How can a nanobody grip a surface where greasy side chains, charged groups and the backbone of a strand lie side by side? Covering the nonpolar parts is favorable, but each polar group that loses its water needs a new partner. This is the problem posed by the target, a phage-related protein from Streptococcus. All structures and binding effects described here are computed, not measured.

Target sequence: MHTIYFYKDKHGNQPVLDYMKELASLNSKDSRIKLNKLNDYIELLSQQGTRAGEPYIKHLEAEIWELRPLRDRILFVAWIDGSFVLLHHFVKKTQKTPRREIEKAKRELQDLKERGLKDEE

Starting nanobody: EVQLVESGGGLVQAGGSLRLSCAASGFTVSDYRMYWYRQAPGKQRVVVASINIGGSITYSNSVKGRFTISRDNAKNTVYLQMNSLKPEDTAVYYCARSAITDVKLEYHWGQGTQVTVSS

Numbering runs sequentially along each chain rather than by an antibody scheme. In the binder's third binding loop, CDR3, Val103 and Leu105 pair backbone to backbone with target strand residues Phe6 and Ile4. Binder Tyr35, Ser98 and Tyr107 hydrogen-bond to Glu43 on a target helix, while framework residues Tyr37 and Trp109 rest against target Met1. This design is the current lead until another improves on it.

What does Ile100Leu/Asp102Gln in CDR3 do? The pair is predicted to weaken binding. In the current lead, Ile100 nestles against target Phe6 and Met20, and Asp102 makes a backbone hydrogen bond with target Gln14. The new design cannot be placed reliably; altered shape or lost charge could be responsible.

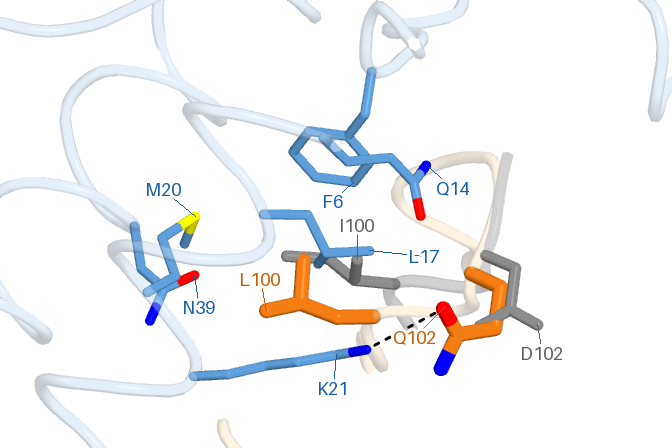
Ile100Leu/Asp102Gln near target Phe6, Gln14, Met20 and Lys21, with old side chains gray, new ones orange and target residues blue. The close-ups each come from a single predicted structure, whose polar contacts are dashed; the text goes by what most predictions agree on, which may be fewer bonds.

How does Asn52His in CDR2 fare? Predicted binding is about the same, so Asn52 stays. Asparagine only grazes target Asp40, whereas histidine lies against target Asn36 and hydrogen-bonds to it. The new bond may merely repay the cost of displacing water.

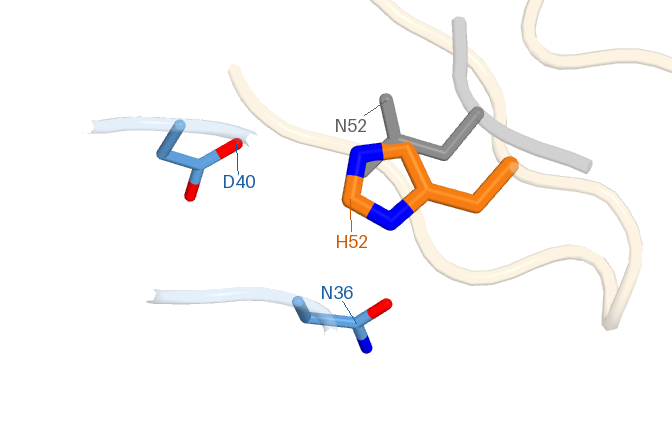
Asn52His beside target Asn36 and Asp40.

What follows from Leu105Gln/Tyr107Met in CDR3? This design is far less likely to bind, by the model, and has no dependable bound structure. Leu105 originally contacts target Ile4 and Glu43, while Tyr107 touches target Met1 and hydrogen-bonds to Glu43. Glutamine adds polarity and methionine lacks the hydroxyl, so either could be at fault.

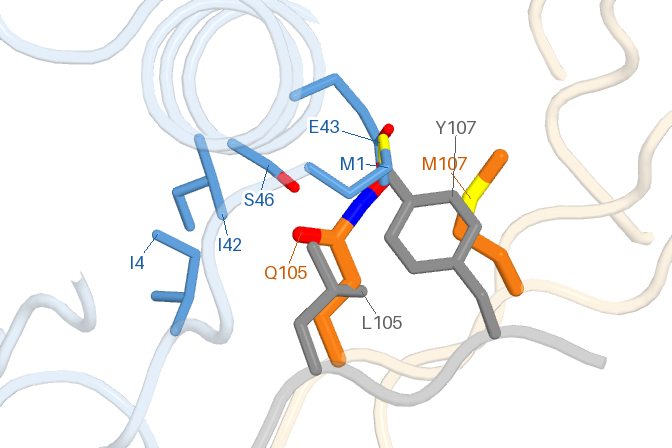
Leu105Gln/Tyr107Met with target Met1, Ile4 and Glu43.

How does Ser98Thr/Lys104Tyr, also in CDR3, compare? It is expected to reduce affinity greatly. Ser98 ordinarily hydrogen-bonds to target Glu43, and Lys104 lies along target Tyr5. Both replacements add bulk, but the resulting complex is uncertain and their effects cannot be separated.

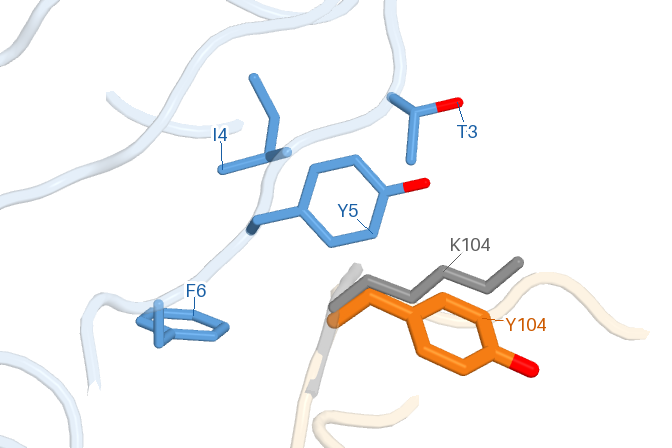
Lys104Tyr beside target Thr3, Ile4, Tyr5 and Phe6.

What about Lys104Leu alone? It is predicted to diminish binding sharply, leaving no trustworthy placement. Lysine's flexible chain can lie against target Tyr5 while keeping its charged tip in water. Neither leucine nor tyrosine offers that combination, which may be what this position needs.

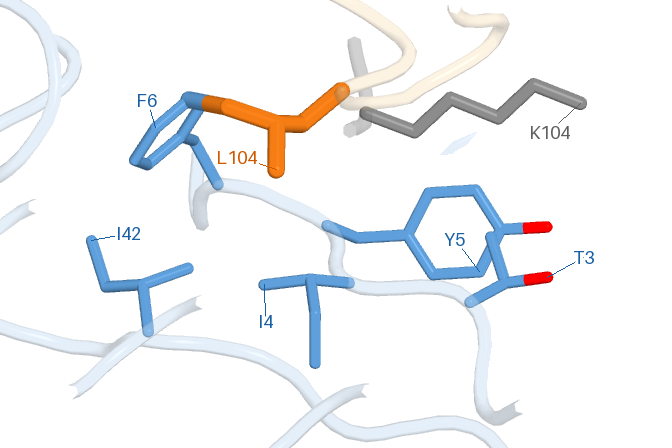
Lys104Leu with target residues including Thr3 and Tyr5.

What is the effect of Ala99Val in CDR3? Expected affinity is essentially unchanged, and alanine remains. Neither side chain keeps in touch with the target, so the extra carbons apparently have little to cover.

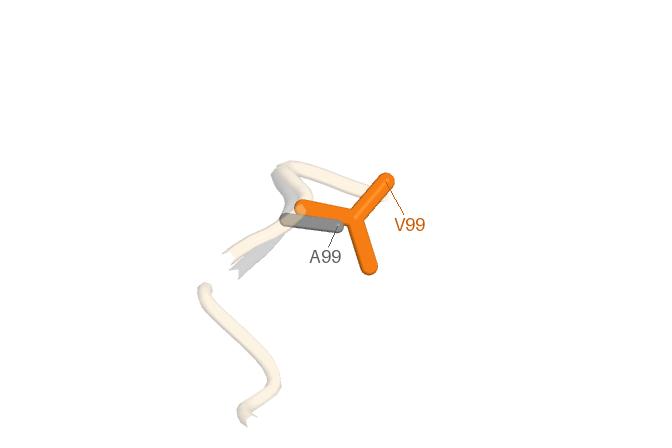
Ala99Val, with no target residue near enough to draw.

What happens with Asp31Glu/Ile53Pro, in CDR1 and CDR2? The pair is predicted to strengthen binding, and this design becomes the current lead. Neither position holds a lasting contact with the target before or after, so contacts do not explain the gain. Proline might stiffen its loop, but neither replacement can be credited alone.

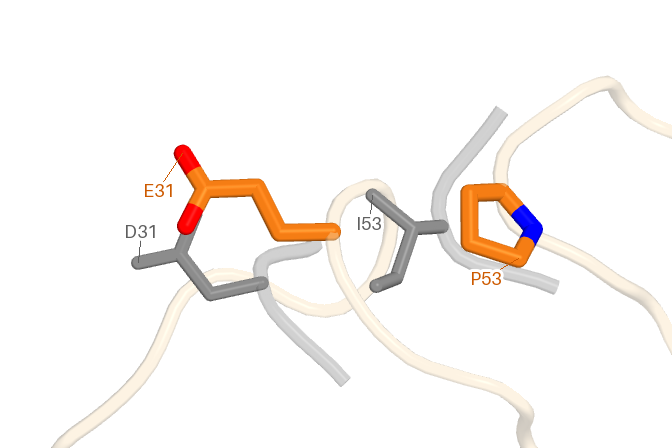
Asp31Glu/Ile53Pro, with no target residue within drawing range.

Where does Arg33Ser in CDR1 leave the design? By the model, it is less likely to bind. Arginine leans on target Asn39 and forms a salt bridge with Asp40, whereas the short serine makes no persistent contact. Nearby, binder Tyr107 takes over from Leu105 in pressing against target Glu43. The missing charge pair plausibly explains the decline.

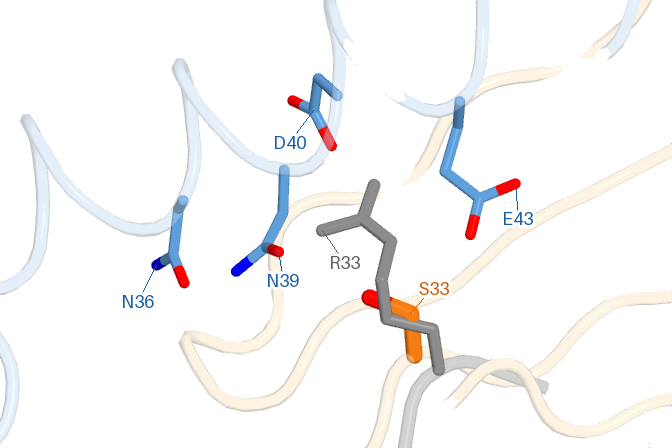
Arg33Ser near target Asn36, Asn39, Asp40 and Glu43.

What comes of Leu105Tyr in CDR3? A large reduction in affinity is expected, and no convincing complex emerges. Leucine fits against target Ile4 and Glu43 while its backbone pairs with the target strand. A larger ring with a polar tip may disrupt that fit, and the earlier glutamine design is also consistent with a need for a compact, nonpolar residue.

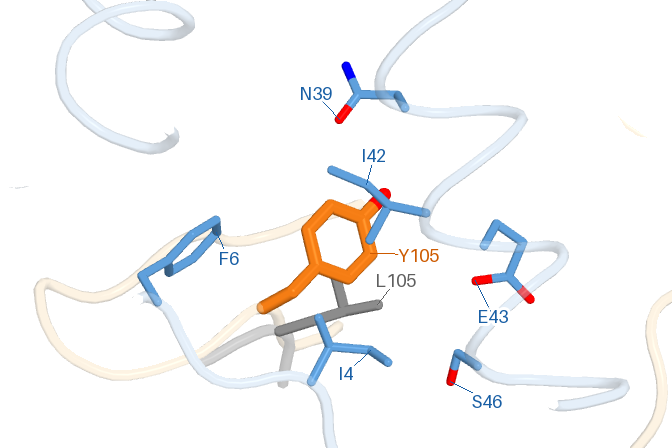
Leu105Tyr among target Ile4, Phe6, Ile42 and Glu43.

How does Tyr107Trp in CDR3 turn out? It is predicted to boost binding greatly and joins the current lead. Tryptophan gives up tyrosine's hydrogen bond to target Glu43 but makes one to Ser46, and spreads across Met1, Glu43, Ser46 and Gln47. Binder Tyr35 now touches and hydrogen-bonds to target Gln47, and binder Ser98 settles against Glu43. The broad indole ring seems to suit this patch by combining coverage with a hydrogen-bond donor.

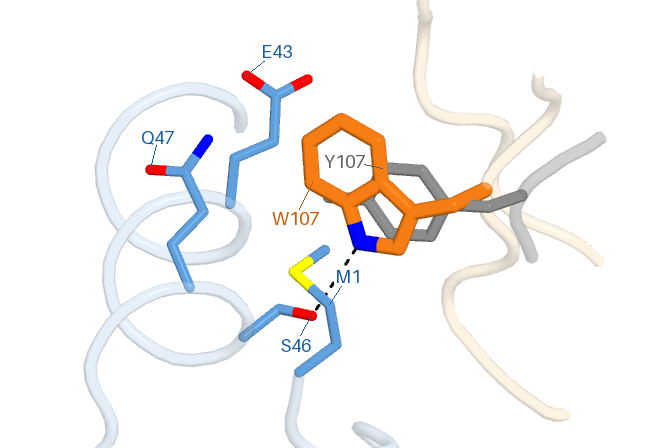
Tyr107Trp with target Met1, Glu43, Ser46 and Gln47.

What does Asp102Leu/Trp107Tyr bring? The design is much less likely to bind, by the model, and its position on the target is unresolved. It gives up the indole, and leucine cannot make the salt bridge that Asp102 forms with target Lys21 in the current lead. Because the otherwise identical design with Asp102 and Tyr107 has a defined complex, leucine probably contributes to the damage.

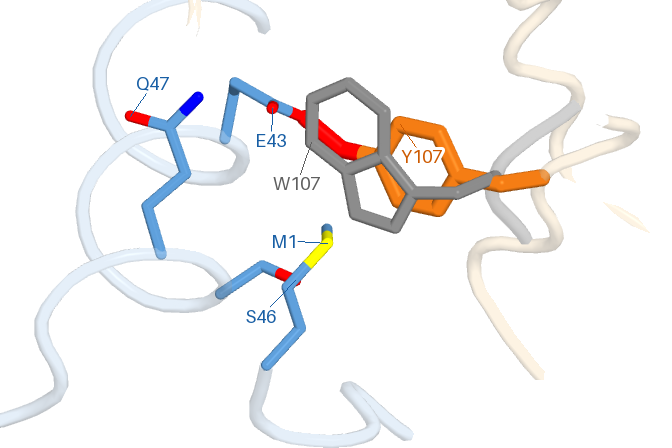
Trp107Tyr beside target Met1, Glu43, Ser46 and Gln47.

How does Arg33Tyr/Trp107Arg perform? It is predicted to weaken binding severely. Tyr33 touches target Asn39 but forfeits the salt bridge to Asp40. Arg107 keeps contact with target Met1 and the bond to Ser46, and gains a salt bridge with Glu43, yet covers less of the helix. Binder Tyr35 also loses its hydrogen bonds to target Glu43 and Gln47. These losses appear to outweigh the new charge pair, though each replacement's share is unknown.

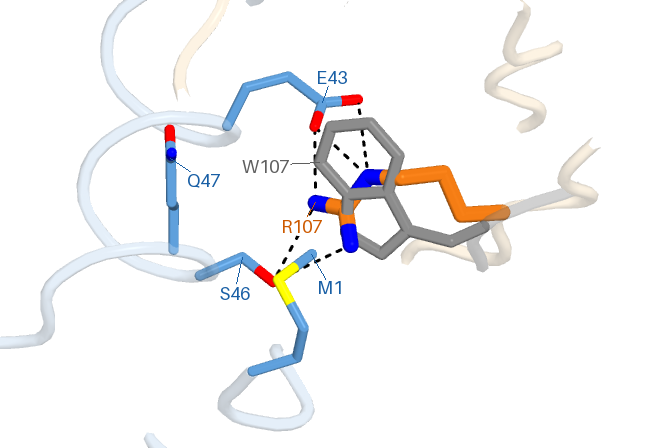
Trp107Arg near target Met1, Glu43, Ser46 and Gln47.

What results from Asp102Pro in CDR3? This replacement is expected to reduce affinity steeply. The backbone hydrogen bond to target Gln14 survives, but the salt bridge to Lys21 disappears. Binder Tyr35 also lets go of target Gln47, while binder Tyr37 shifts from target Met1 to Gln47. Together with the leucine design, this suggests that the negative charge matters, although proline may also distort the loop.

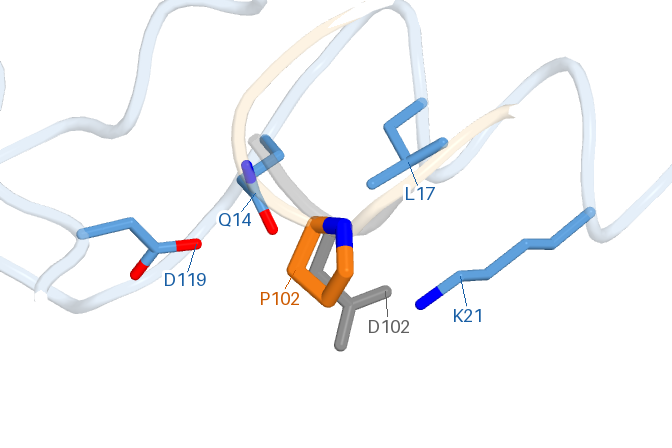
Asp102Pro with target Gln14, Leu17 and Lys21.

What does Ser98His do in CDR3? Binding is predicted to diminish drastically, and the model cannot settle on a complex. Serine sits snugly against target Glu43 and hydrogen-bonds to it. Histidine probably needs more room than is available, an inference compatible with the earlier design containing threonine.

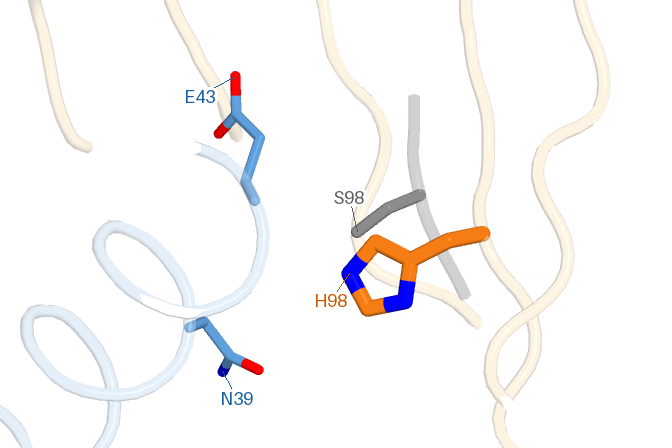
Ser98His beside target Asn39 and Glu43.

How does the design respond to Gly54Glu in CDR2? The replacement is expected to enhance affinity and is carried into the current lead. Glycine has no regular contact with the target, but glutamate reaches target Asn36 and hydrogen-bonds to it. A carboxylate is a good acceptor for an amide, and this added link likely accounts for the gain.

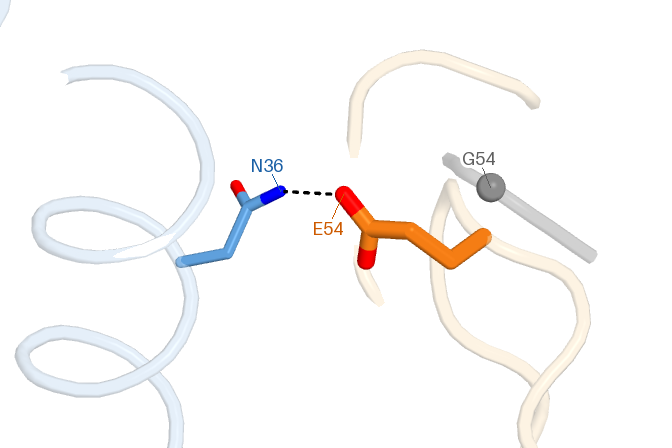
Gly54Glu next to target Asn36.

What is the outcome of Trp107Lys? It is predicted to weaken binding greatly. Lysine touches target Met1 and pairs with the charge of Glu43, but abandons Ser46 and Gln47. Binder Tyr35 loses its bonds to target Glu43 and Gln47, although binder Tyr37 gains one to Glu43 and binder Arg33 meets target Asn39. As with arginine, a salt bridge seems a poor substitute for the ring and the network around it.

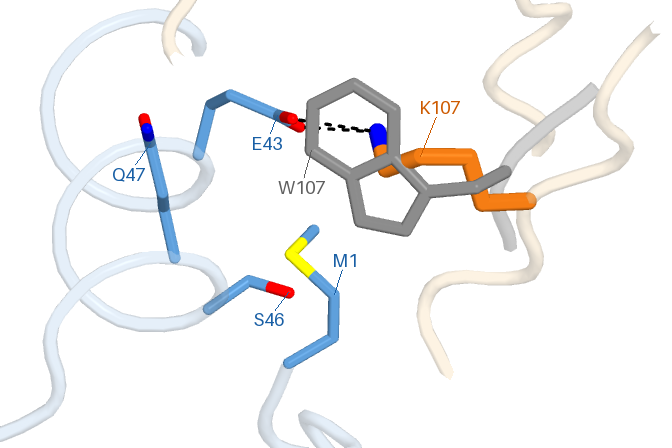
Trp107Lys with target Met1, Glu43, Ser46 and Gln47.

What does Arg33Ser do now that Glu54 and Trp107 are present? The design is again less likely to bind, by the model. This time binder Ser33 and Asn52 both hydrogen-bond to target Asp40, but the salt bridge is gone. Target Gln47 also loses its bond to binder Tyr35 and its contact with binder Val47. Neutral hydrogen bonds apparently do not make up for arginine's reach and charge.

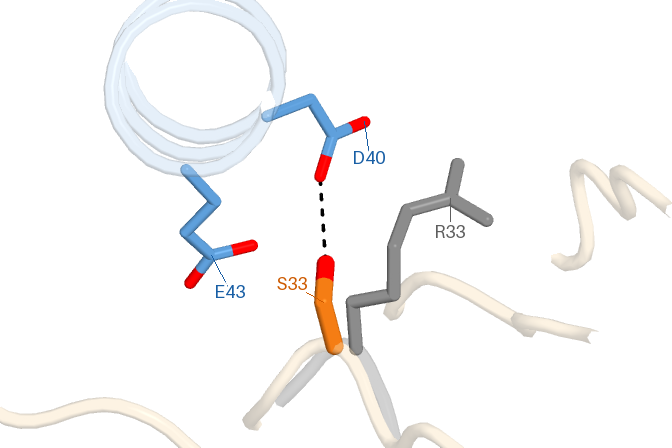
Arg33Ser beside target Asp40 and Glu43.

The best design overall carries Asp31Glu/Ile53Pro/Gly54Glu/Tyr107Trp. Together these replacements are predicted to strengthen binding greatly over the start, and the interface is modelled with confidence.

Final nanobody: EVQLVESGGGLVQAGGSLRLSCAASGFTVSEYRMYWYRQAPGKQRVVVASINPEGSITYSNSVKGRFTISRDNAKNTVYLQMNSLKPEDTAVYYCARSAITDVKLEWHWGQGTQVTVSS

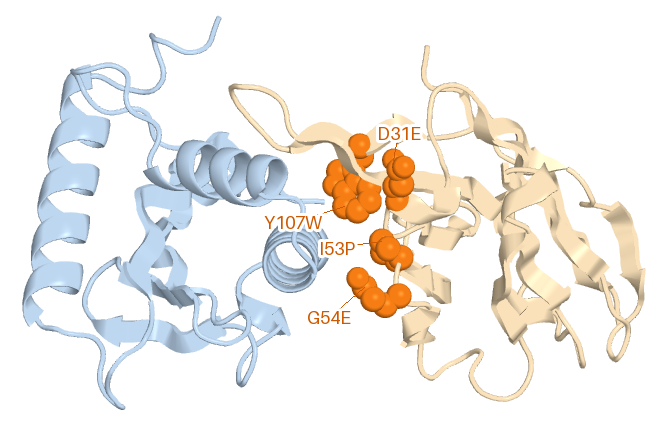
The whole final complex, with the target pale blue, the binder pale orange and side chains that differ from the start as orange spheres.

For this target, the predictions favor a CDR3 that pairs with the target strand through Val103 and Leu105, with flexible Lys104 against target Tyr5 and nonpolar Ile100 against target Phe6 and Met20. At the helix, they favor a broad aromatic donor at binder position 107, a small hydroxyl at 98, and Tyr35 linking target Glu43 and Gln47. Charged side chains serve well where binder Arg33 meets target Asp40, binder Asp102 meets target Lys21, and binder Glu54 meets target Asn36. Binder Glu31 and Pro53 are favored as a pair, for reasons that remain unclear.

The same predictions argue against extra bulk at binder positions 98 and 105, removing the charges at 33, 102 or 104, and trading the tryptophan at 107 for a positive side chain, even one that forms a salt bridge.